Scientist: The target is replication protein RepA from Euryarchaeota: MYQMWLYMEGVRLTPVRRAPSKHRKIKDIDEKDIRISLIGAVISKKDFEFILDDGTGQINVICEEDVDFKEGDLVRVVGRLFTDVVQAEIVKKVEDMDMDLYNSVYELIKEYF

The starting minibinder is: QPRREYLETLRALRERQPGVFEYMPGGAIEAAEIEGDEDFDRRAAAFLPDFRRLLREAAARRQ

Backbone model:
């Protein structure tokens, strides 16, 4: 009983964390990447699969659920990298994003960080 | 003061361009403690002038 209270009240040995995603453009994907975040346009959508094009390349994305995105939509994909396919954990439509700013900031971050 | 200026710039960005904010170094670290990270502070200080210029240019394009 007392040990359950201690556990429930926030005694932690070590927080369990997933590996953080690395923000990538497709041209910069490292084969050693585990979890990546991509932004691009949906091309060639099927039931549980689509091609993502971010202007630097194309990559297949596999979803676990049927998604209501269509060709031409701008989406953010966070998922695990398997060779040249991303198994999506999150797919969200991106709205009102300044892609010119994003692209410029992406390259600037690579220079300084 | 460069760290404070960087964090203030991030706060303004978060309100206007949350998608871009998610890519900024220190965004997730702001939810955690980052005090005393001298390497982060040096990189952020070097980055900030160019970052502010990009933000001003982006704002000018939207007008």
């Amino acid at each position: 009983m007392y040990q359950m209270w201690l556990y429930m009240e926030g005694v932690r040995l070590t927080p369990v964390r997933r590996a953080p995603s690395k923000h990538r453009k497709i041209k910069d994907i490292d084969e050693k990447d585990i979890r990546i975040s991509l932004i691009g346009a949906v091309i060639s959508k099927k039931d549980f699969e689509f091609i993502l094009d971010d202007g630097t390349g194309q990559i297949n994305v596999i979803c676990e659920e049927d998604v209501d995105f269509k060709e031409g939509d701008l989406v953010r994909v966070v998922g695990r990298l398997f060779t040249d396919v991303v198994q999506a954990e999150i797919v969200k439509k991106v709205e009102d994003m300044d892609m010119d700013l994003y692209n410029s900031v992406y390259e600037l971050i690579k220079e300084y960080f | 003061q460069p760290r404070r200026e960087y964090l203030e710039t991030l706060r303004a960005l978060r309100e206007r361009q949350p998608g871009v904010f998610e890519y900024m170094p220190g965004g997730a670290i702001e939810a955690a403690e980052i005090e005393g990270d001298e390497d982060f502070d040096r990189r952020a200080a070097a980055f900030l002038p160019d970052f502010r210029r990009l933000l001003r240019e982006a704002a000018a394009r939207r007008q």

Colleague: All effects on binding described here, like the structures, come from a prediction model, not from experiments.

Scientist: The first candidate is E33→L. The binder's E33, in helix 3, has no lasting contact with the target. What happens?

Colleague: Computed binding goes up, and this becomes the parent sequence. L33 makes no steady contact either, but the binder repositions, bringing its P25 against target Y106 and its I29 against target I109 and F113. The benefit is probably indirect.

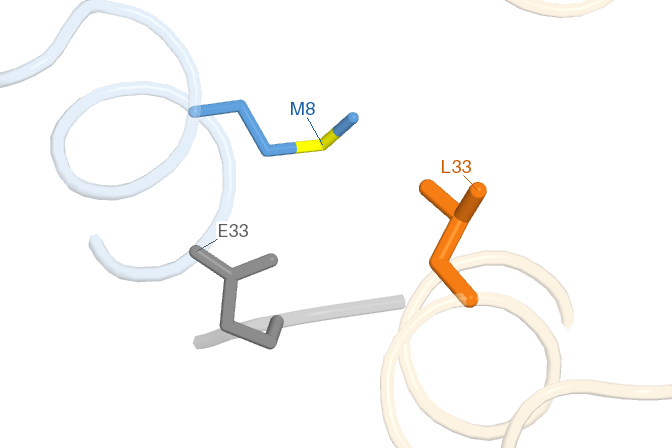
E33→L near target M8, with the old binder overlaid on the new pose, the old side chain gray, the new one orange and target residues blue. Each close-up shows one of several predicted models, with close polar atoms joined by dashes; the description keeps to bonds found in a majority of the models.

Scientist: What about M24→S + E30→L? The loop residue M24 rests on target M1 and V105, and E30, in helix 3, on target M4.

Colleague: The pair is expected to hurt, so the parent stays. The binder shifts, S24 only grazes target Y102 and V105, and L30 has no stable partner. Losing methionine's hydrophobic reach may matter, though either substitution could be responsible.

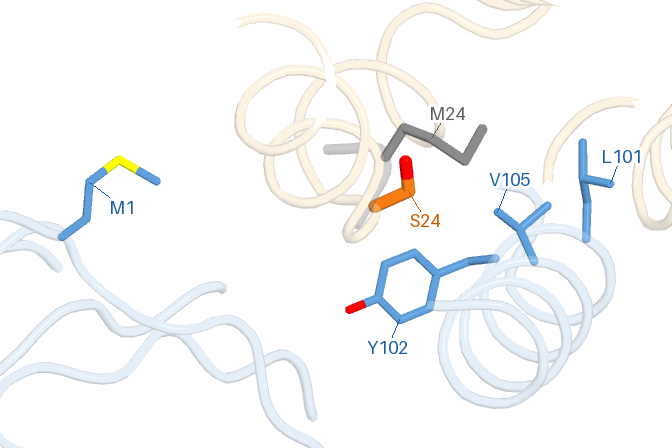
M24→S with target M1, L101, Y102 and V105.

Scientist: And A58→S? That alanine in helix 4 touches target L101.

Colleague: Computed binding is about the same, and the substitution is not kept. Serine still meets L101 and adds a hydrogen bond to target D98, while binder R43 loses its bond to the target's Y112 backbone. The gains and losses may cancel.

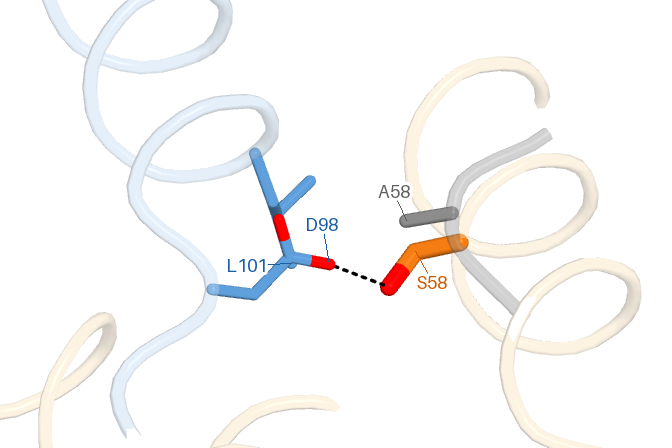
A58→S with target D98 and L101.

Scientist: Also in helix 4, A46 sits against target Y112. How does A46→G fare?

Colleague: It is far less likely to bind, by the model, and is dropped. No reliable bound arrangement emerges, so there are no new contacts to read. Glycine removes the methyl group facing the tyrosine and tends to destabilize helices; both could contribute.

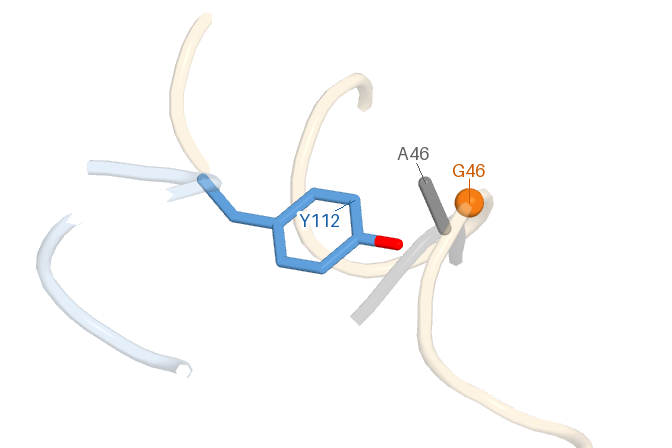
A46→G overlaid on the parent's pose, with target Y112.

Scientist: Take M24→L + G26→A, both in the loop. M24 contacts target M1 and V105, while G26 just brushes target M1 and I109.

Colleague: This is expected to be a weaker binder, so we keep the parent. L24 reaches target V105 and I109, but A26 has no steady contact, and the binder moves, pulling its I29 and E30 off the target. Perhaps the loop needs glycine's flexibility or methionine's shape.

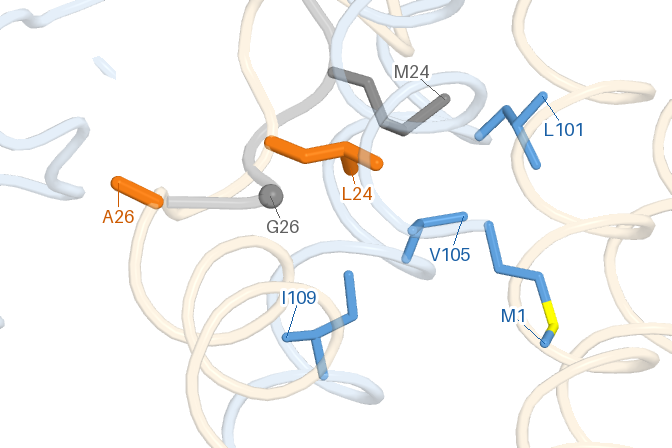
M24→L + G26→A with target M1, L101, V105 and I109.

Scientist: What does F40→Y do? F40, in helix 4, lies against target F113.

Colleague: Computed binding goes down, and phenylalanine stays. Tyrosine still meets F113, but the binder resettles and its E30 leaves target M4. The added hydroxyl may be awkward in this nonpolar contact.

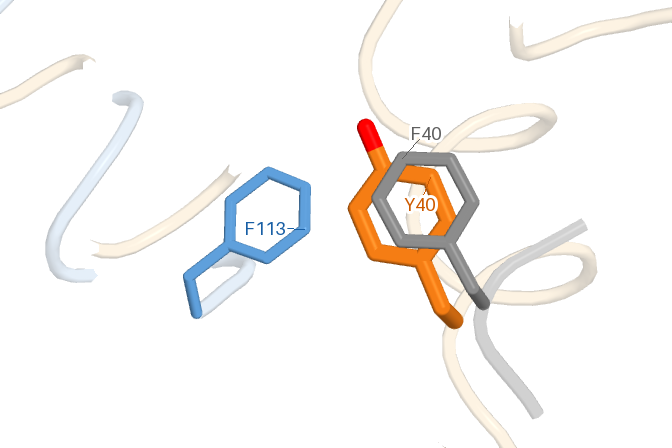
F40→Y with target F113, the old binder overlaid on the new pose.

Scientist: Now F47→W + L54→I, along the same helix. F47 touches target L108, I109, Y112 and F113; L54 touches target S104, V105 and L108.

Colleague: Together they are expected to hurt a great deal, and neither is kept. In an altered pose, W47 misses I109, I54 misses V105, and binder L55 leaves target L101. Both replacements are hydrophobic, so the trouble is probably shape: a larger ring, a branch nearer the backbone, or both.

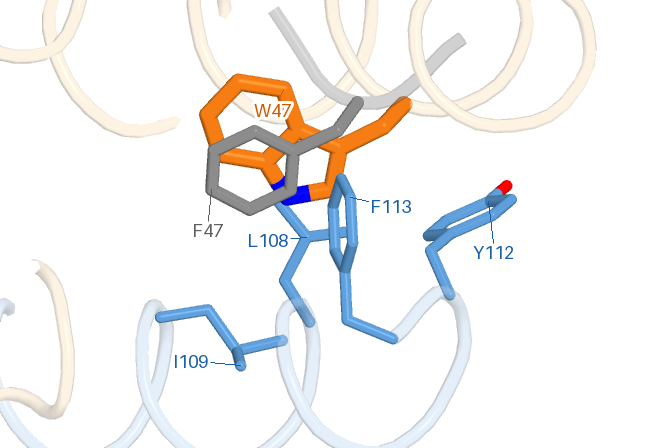
F47→W with target L108, I109, Y112 and F113.

Scientist: How about L10→M + A58→I? L10, in helix 1, has no regular target partner, and A58 touches target L101.

Colleague: Computed binding falls sharply, so the parent stands. M10 remains off the target and I58 still meets L101. However, binder L54 and L55 lose target L108 and L101 respectively, and the salt bridge to target D98 passes from binder R61 to R62. Isoleucine may wedge the helix away, although an effect of M10 cannot be excluded.

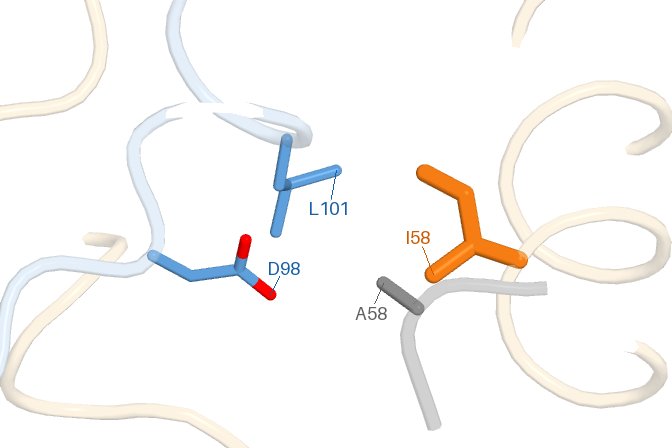
A58→I with target D98 and L101.

Scientist: In helix 2, consider E22→D + Y23→I. In this parent, E22 has no steady contact, and Y23 lies against target I39, R76 and M97.

Colleague: The model makes this candidate more likely to bind, and both substitutions enter the parent sequence. The binder reorients, with D22 forming a salt bridge to target R76 and I23 nestling among target H23, Y102, Y106 and I109. Binder Q17 also hydrogen bonds to the target's D98 backbone, though binder I29 loses its contacts. A compact hydrophobic side chain plausibly suits that largely nonpolar patch, but the two substitutions come as a pair.

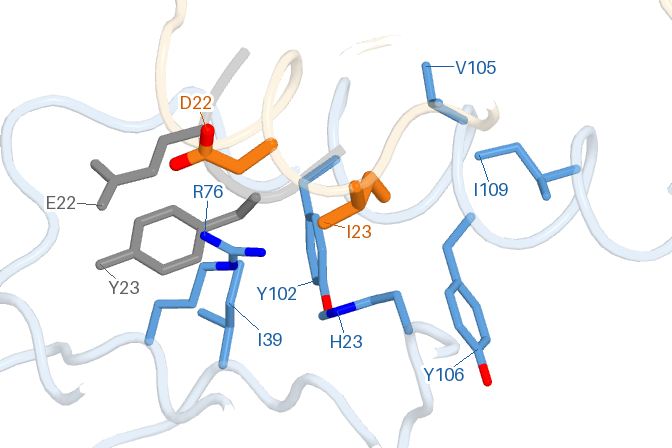
E22→D + Y23→I with target H23, I39, R76, Y102, Y106 and I109, the old binder overlaid on the new pose.

Scientist: What follows from L33→V + F47→S? L33 now skims target R17, while F47 still touches target L108, I109, Y112 and F113.

Colleague: We expect a much weaker binder and discard it. V33 has no steady contact, S47 retains only Y112, and the displaced binder loses the bridge from its D22 to target R76. Serine probably cannot fill the hydrophobic space the ring occupied, though V33 may contribute.

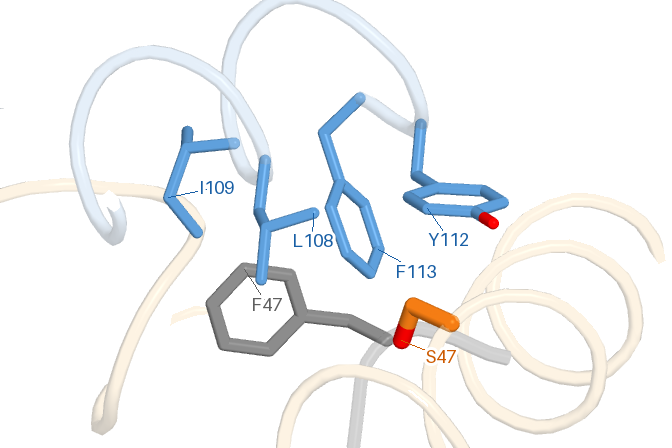
F47→S with target L108, I109, Y112 and F113.

Scientist: And D50→K? This helix 4 aspartate touches target L108 and hydrogen bonds to target Y112.

Colleague: The charge reversal is expected to hurt, so D50 remains. Lysine preserves both interactions and also leans on Y112, while binder Q17 loses some contact with target D98. The contacts do not clearly explain the decline.

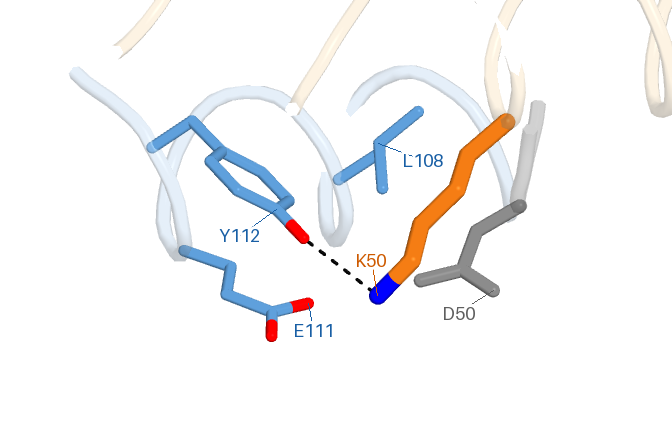
D50→K with target L108, E111 and Y112.

Scientist: D22 touches target R76 and forms a salt bridge with it. What if we take D22→N?

Colleague: Computed binding holds roughly steady, and the parent keeps aspartate. Asparagine stays against R76 without the salt bridge. That suggests the charge is dispensable, and hints that isoleucine mattered in the earlier pair.

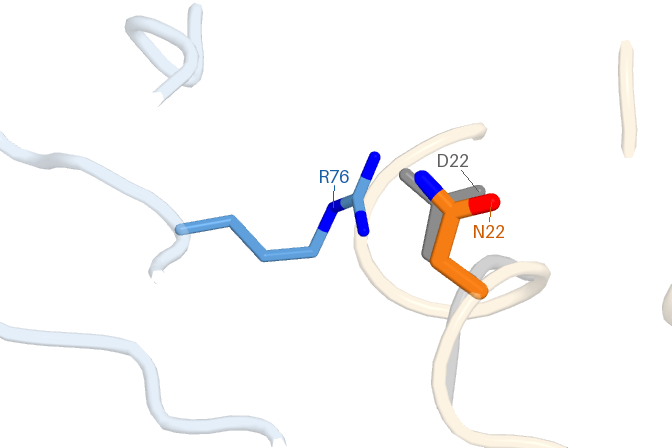
D22→N with target R76.

Scientist: Then there is I23→M + A58→L. I23 meets target H23, Y102, Y106 and I109, and A58 meets target L101.

Colleague: By the model, binding becomes much less likely, and we leave both out. M23 keeps those partners and adds target V105, and L58 still touches L101. Yet the binder moves, and its L54 and L55 again lose target L108 and L101. The resemblance to A58→I points toward crowding at 58, without clearing M23.

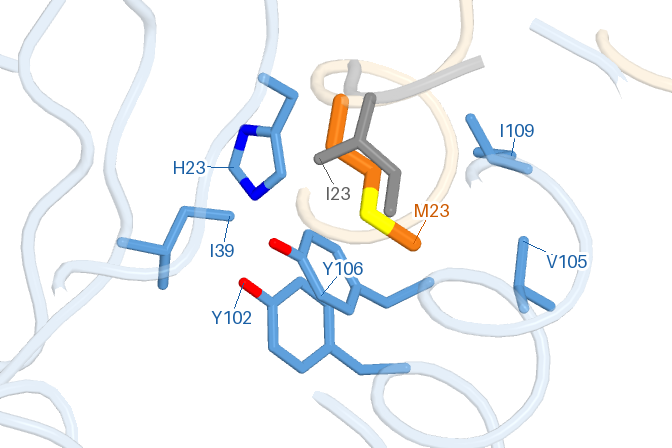
I23→M with target H23, I39, Y102, V105, Y106 and I109.

Scientist: What about I29→F + A58→S? The loop residue I29 currently has no lasting target contact, and A58 rests on target L101.

Colleague: This combination is expected to help and becomes the parent sequence. F29 has no steady contact, while S58 touches L101 and hydrogen bonds to target D98. Binder R62 gains a salt bridge to target D96, though binder L54 loses target L108. Serine made little difference alone in an earlier parent, so the gain may depend on F29 or on the intervening substitutions.

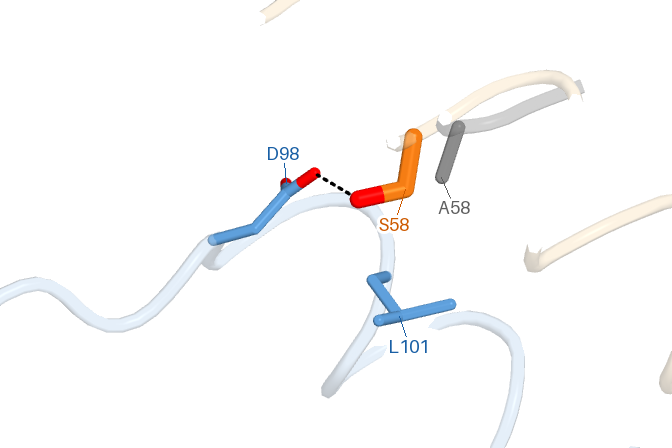
A58→S with target D98 and L101.

Scientist: Consider L7→F + F21→Y, in helices 1 and 2. Neither original residue consistently touches the target.

Colleague: Computed binding is essentially unchanged, and the parent stays. Neither new ring engages the target, and binder M24 loses target I109. These positions seem to tolerate the substitutions, probably because they lie outside the contact surface.

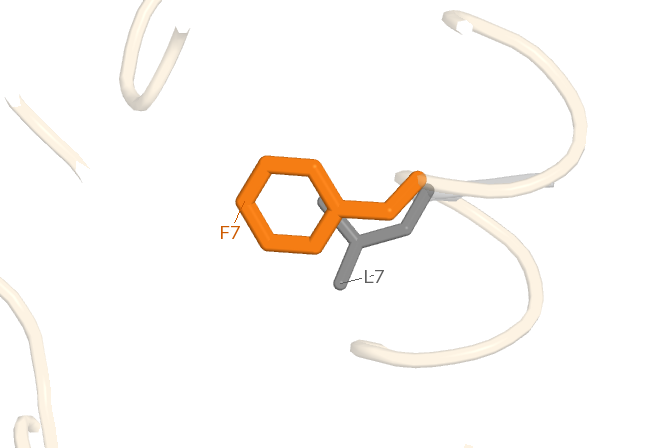
L7→F, with no target residue near enough to be drawn.

Scientist: How does I23→H do? The isoleucine sits among target H23, Y102, Y106 and I109.

Colleague: Computed binding drops steeply, so isoleucine stays. The binder shifts, and its new histidine lies against target I39, R76, M97 and Y102, much as the original tyrosine did. It hydrogen bonds to R76, with backbone-mediated bonds to target H23 and Y102, but leaves target Y106 and I109. Those polar interactions apparently cannot replace the hydrophobic fit.

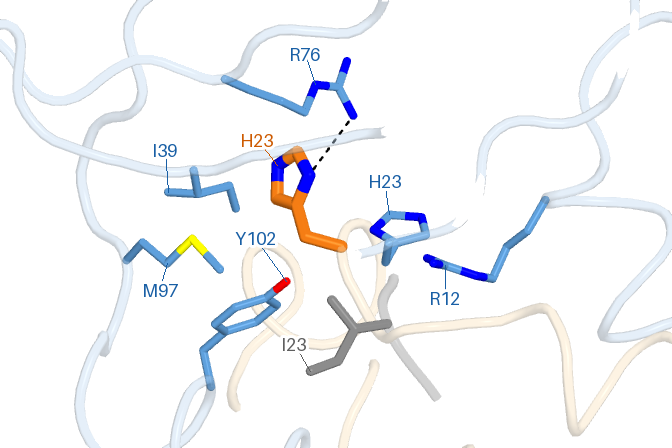
I23→H with target R12, H23, I39, R76, M97 and Y102, the old binder overlaid on the new pose.

Scientist: And V20→M + R43→L? V20, in helix 2, contacts target M97, L101, Y102 and V105. R43, in helix 4, lies against target Y112 and F113 and hydrogen bonds to the Y112 backbone.

Colleague: This is expected to be a far weaker binder and is set aside. The model finds no convincing placement for it. Methionine may overfill valine's space, and leucine's side chain cannot make arginine's hydrogen bond, but their effects cannot be separated.

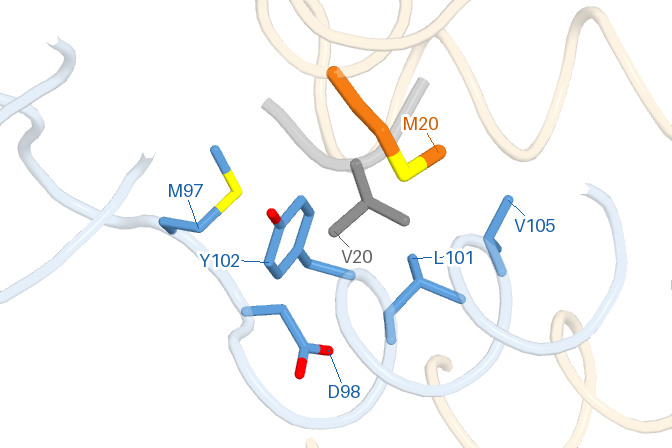
V20→M with target M97, D98, L101, Y102 and V105.

Scientist: Which design comes out best overall?

Colleague: The one carrying E22→D + Y23→I + I29→F + E33→L + A58→S. It has a confidently predicted interface and is expected to be a much stronger binder than the start: QPRREYLETLRALRERQPGVFDIMPGGAFEAALIEGDEDFDRRAAAFLPDFRRLLRESAARRQ

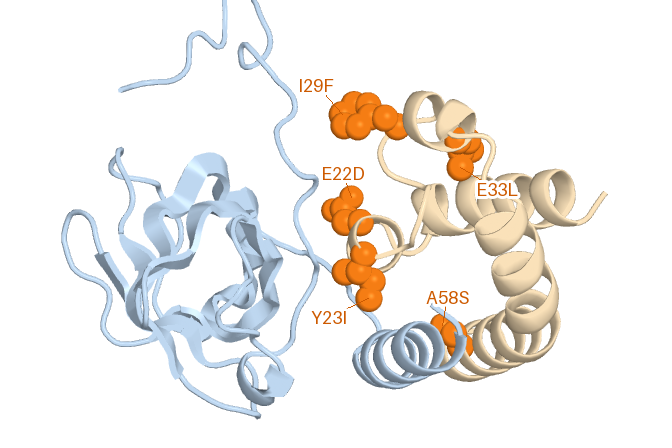
The final complex, with the target pale blue, the binder pale orange and side chains that differ from the start as orange spheres.

Scientist: So what does this target want from a binder?

Colleague: The predictions favor a close hydrophobic fit along the target helix running from L101 to Y112, and onto F113. On one side, the binder supplies compact V20 and I23, followed by M24 and P25. On the other, helix 4 presents phenylalanines at 40, 47 and 51, alanine at 46 and leucines at 54 and 55, though some of these are never varied alone, or at all.

Polar binder residues line the edges. R43 and D50 hydrogen bond to target Y112, while Q17, S58, R61 and R62 engage target D96 and D98. Binder position 22, beside target R76, accepts aspartate or asparagine. Hydrophobic residues at 29 and 33 accompany predicted gains without steady contacts of their own.

The predictions argue against histidine at 23, tyrosine at 40, glycine at 46 and lysine at 50. With less certainty, because the evidence comes from pairs, they also discourage bulk at 58, resizing F47, replacing V20 or R43, and altering the loop around M24.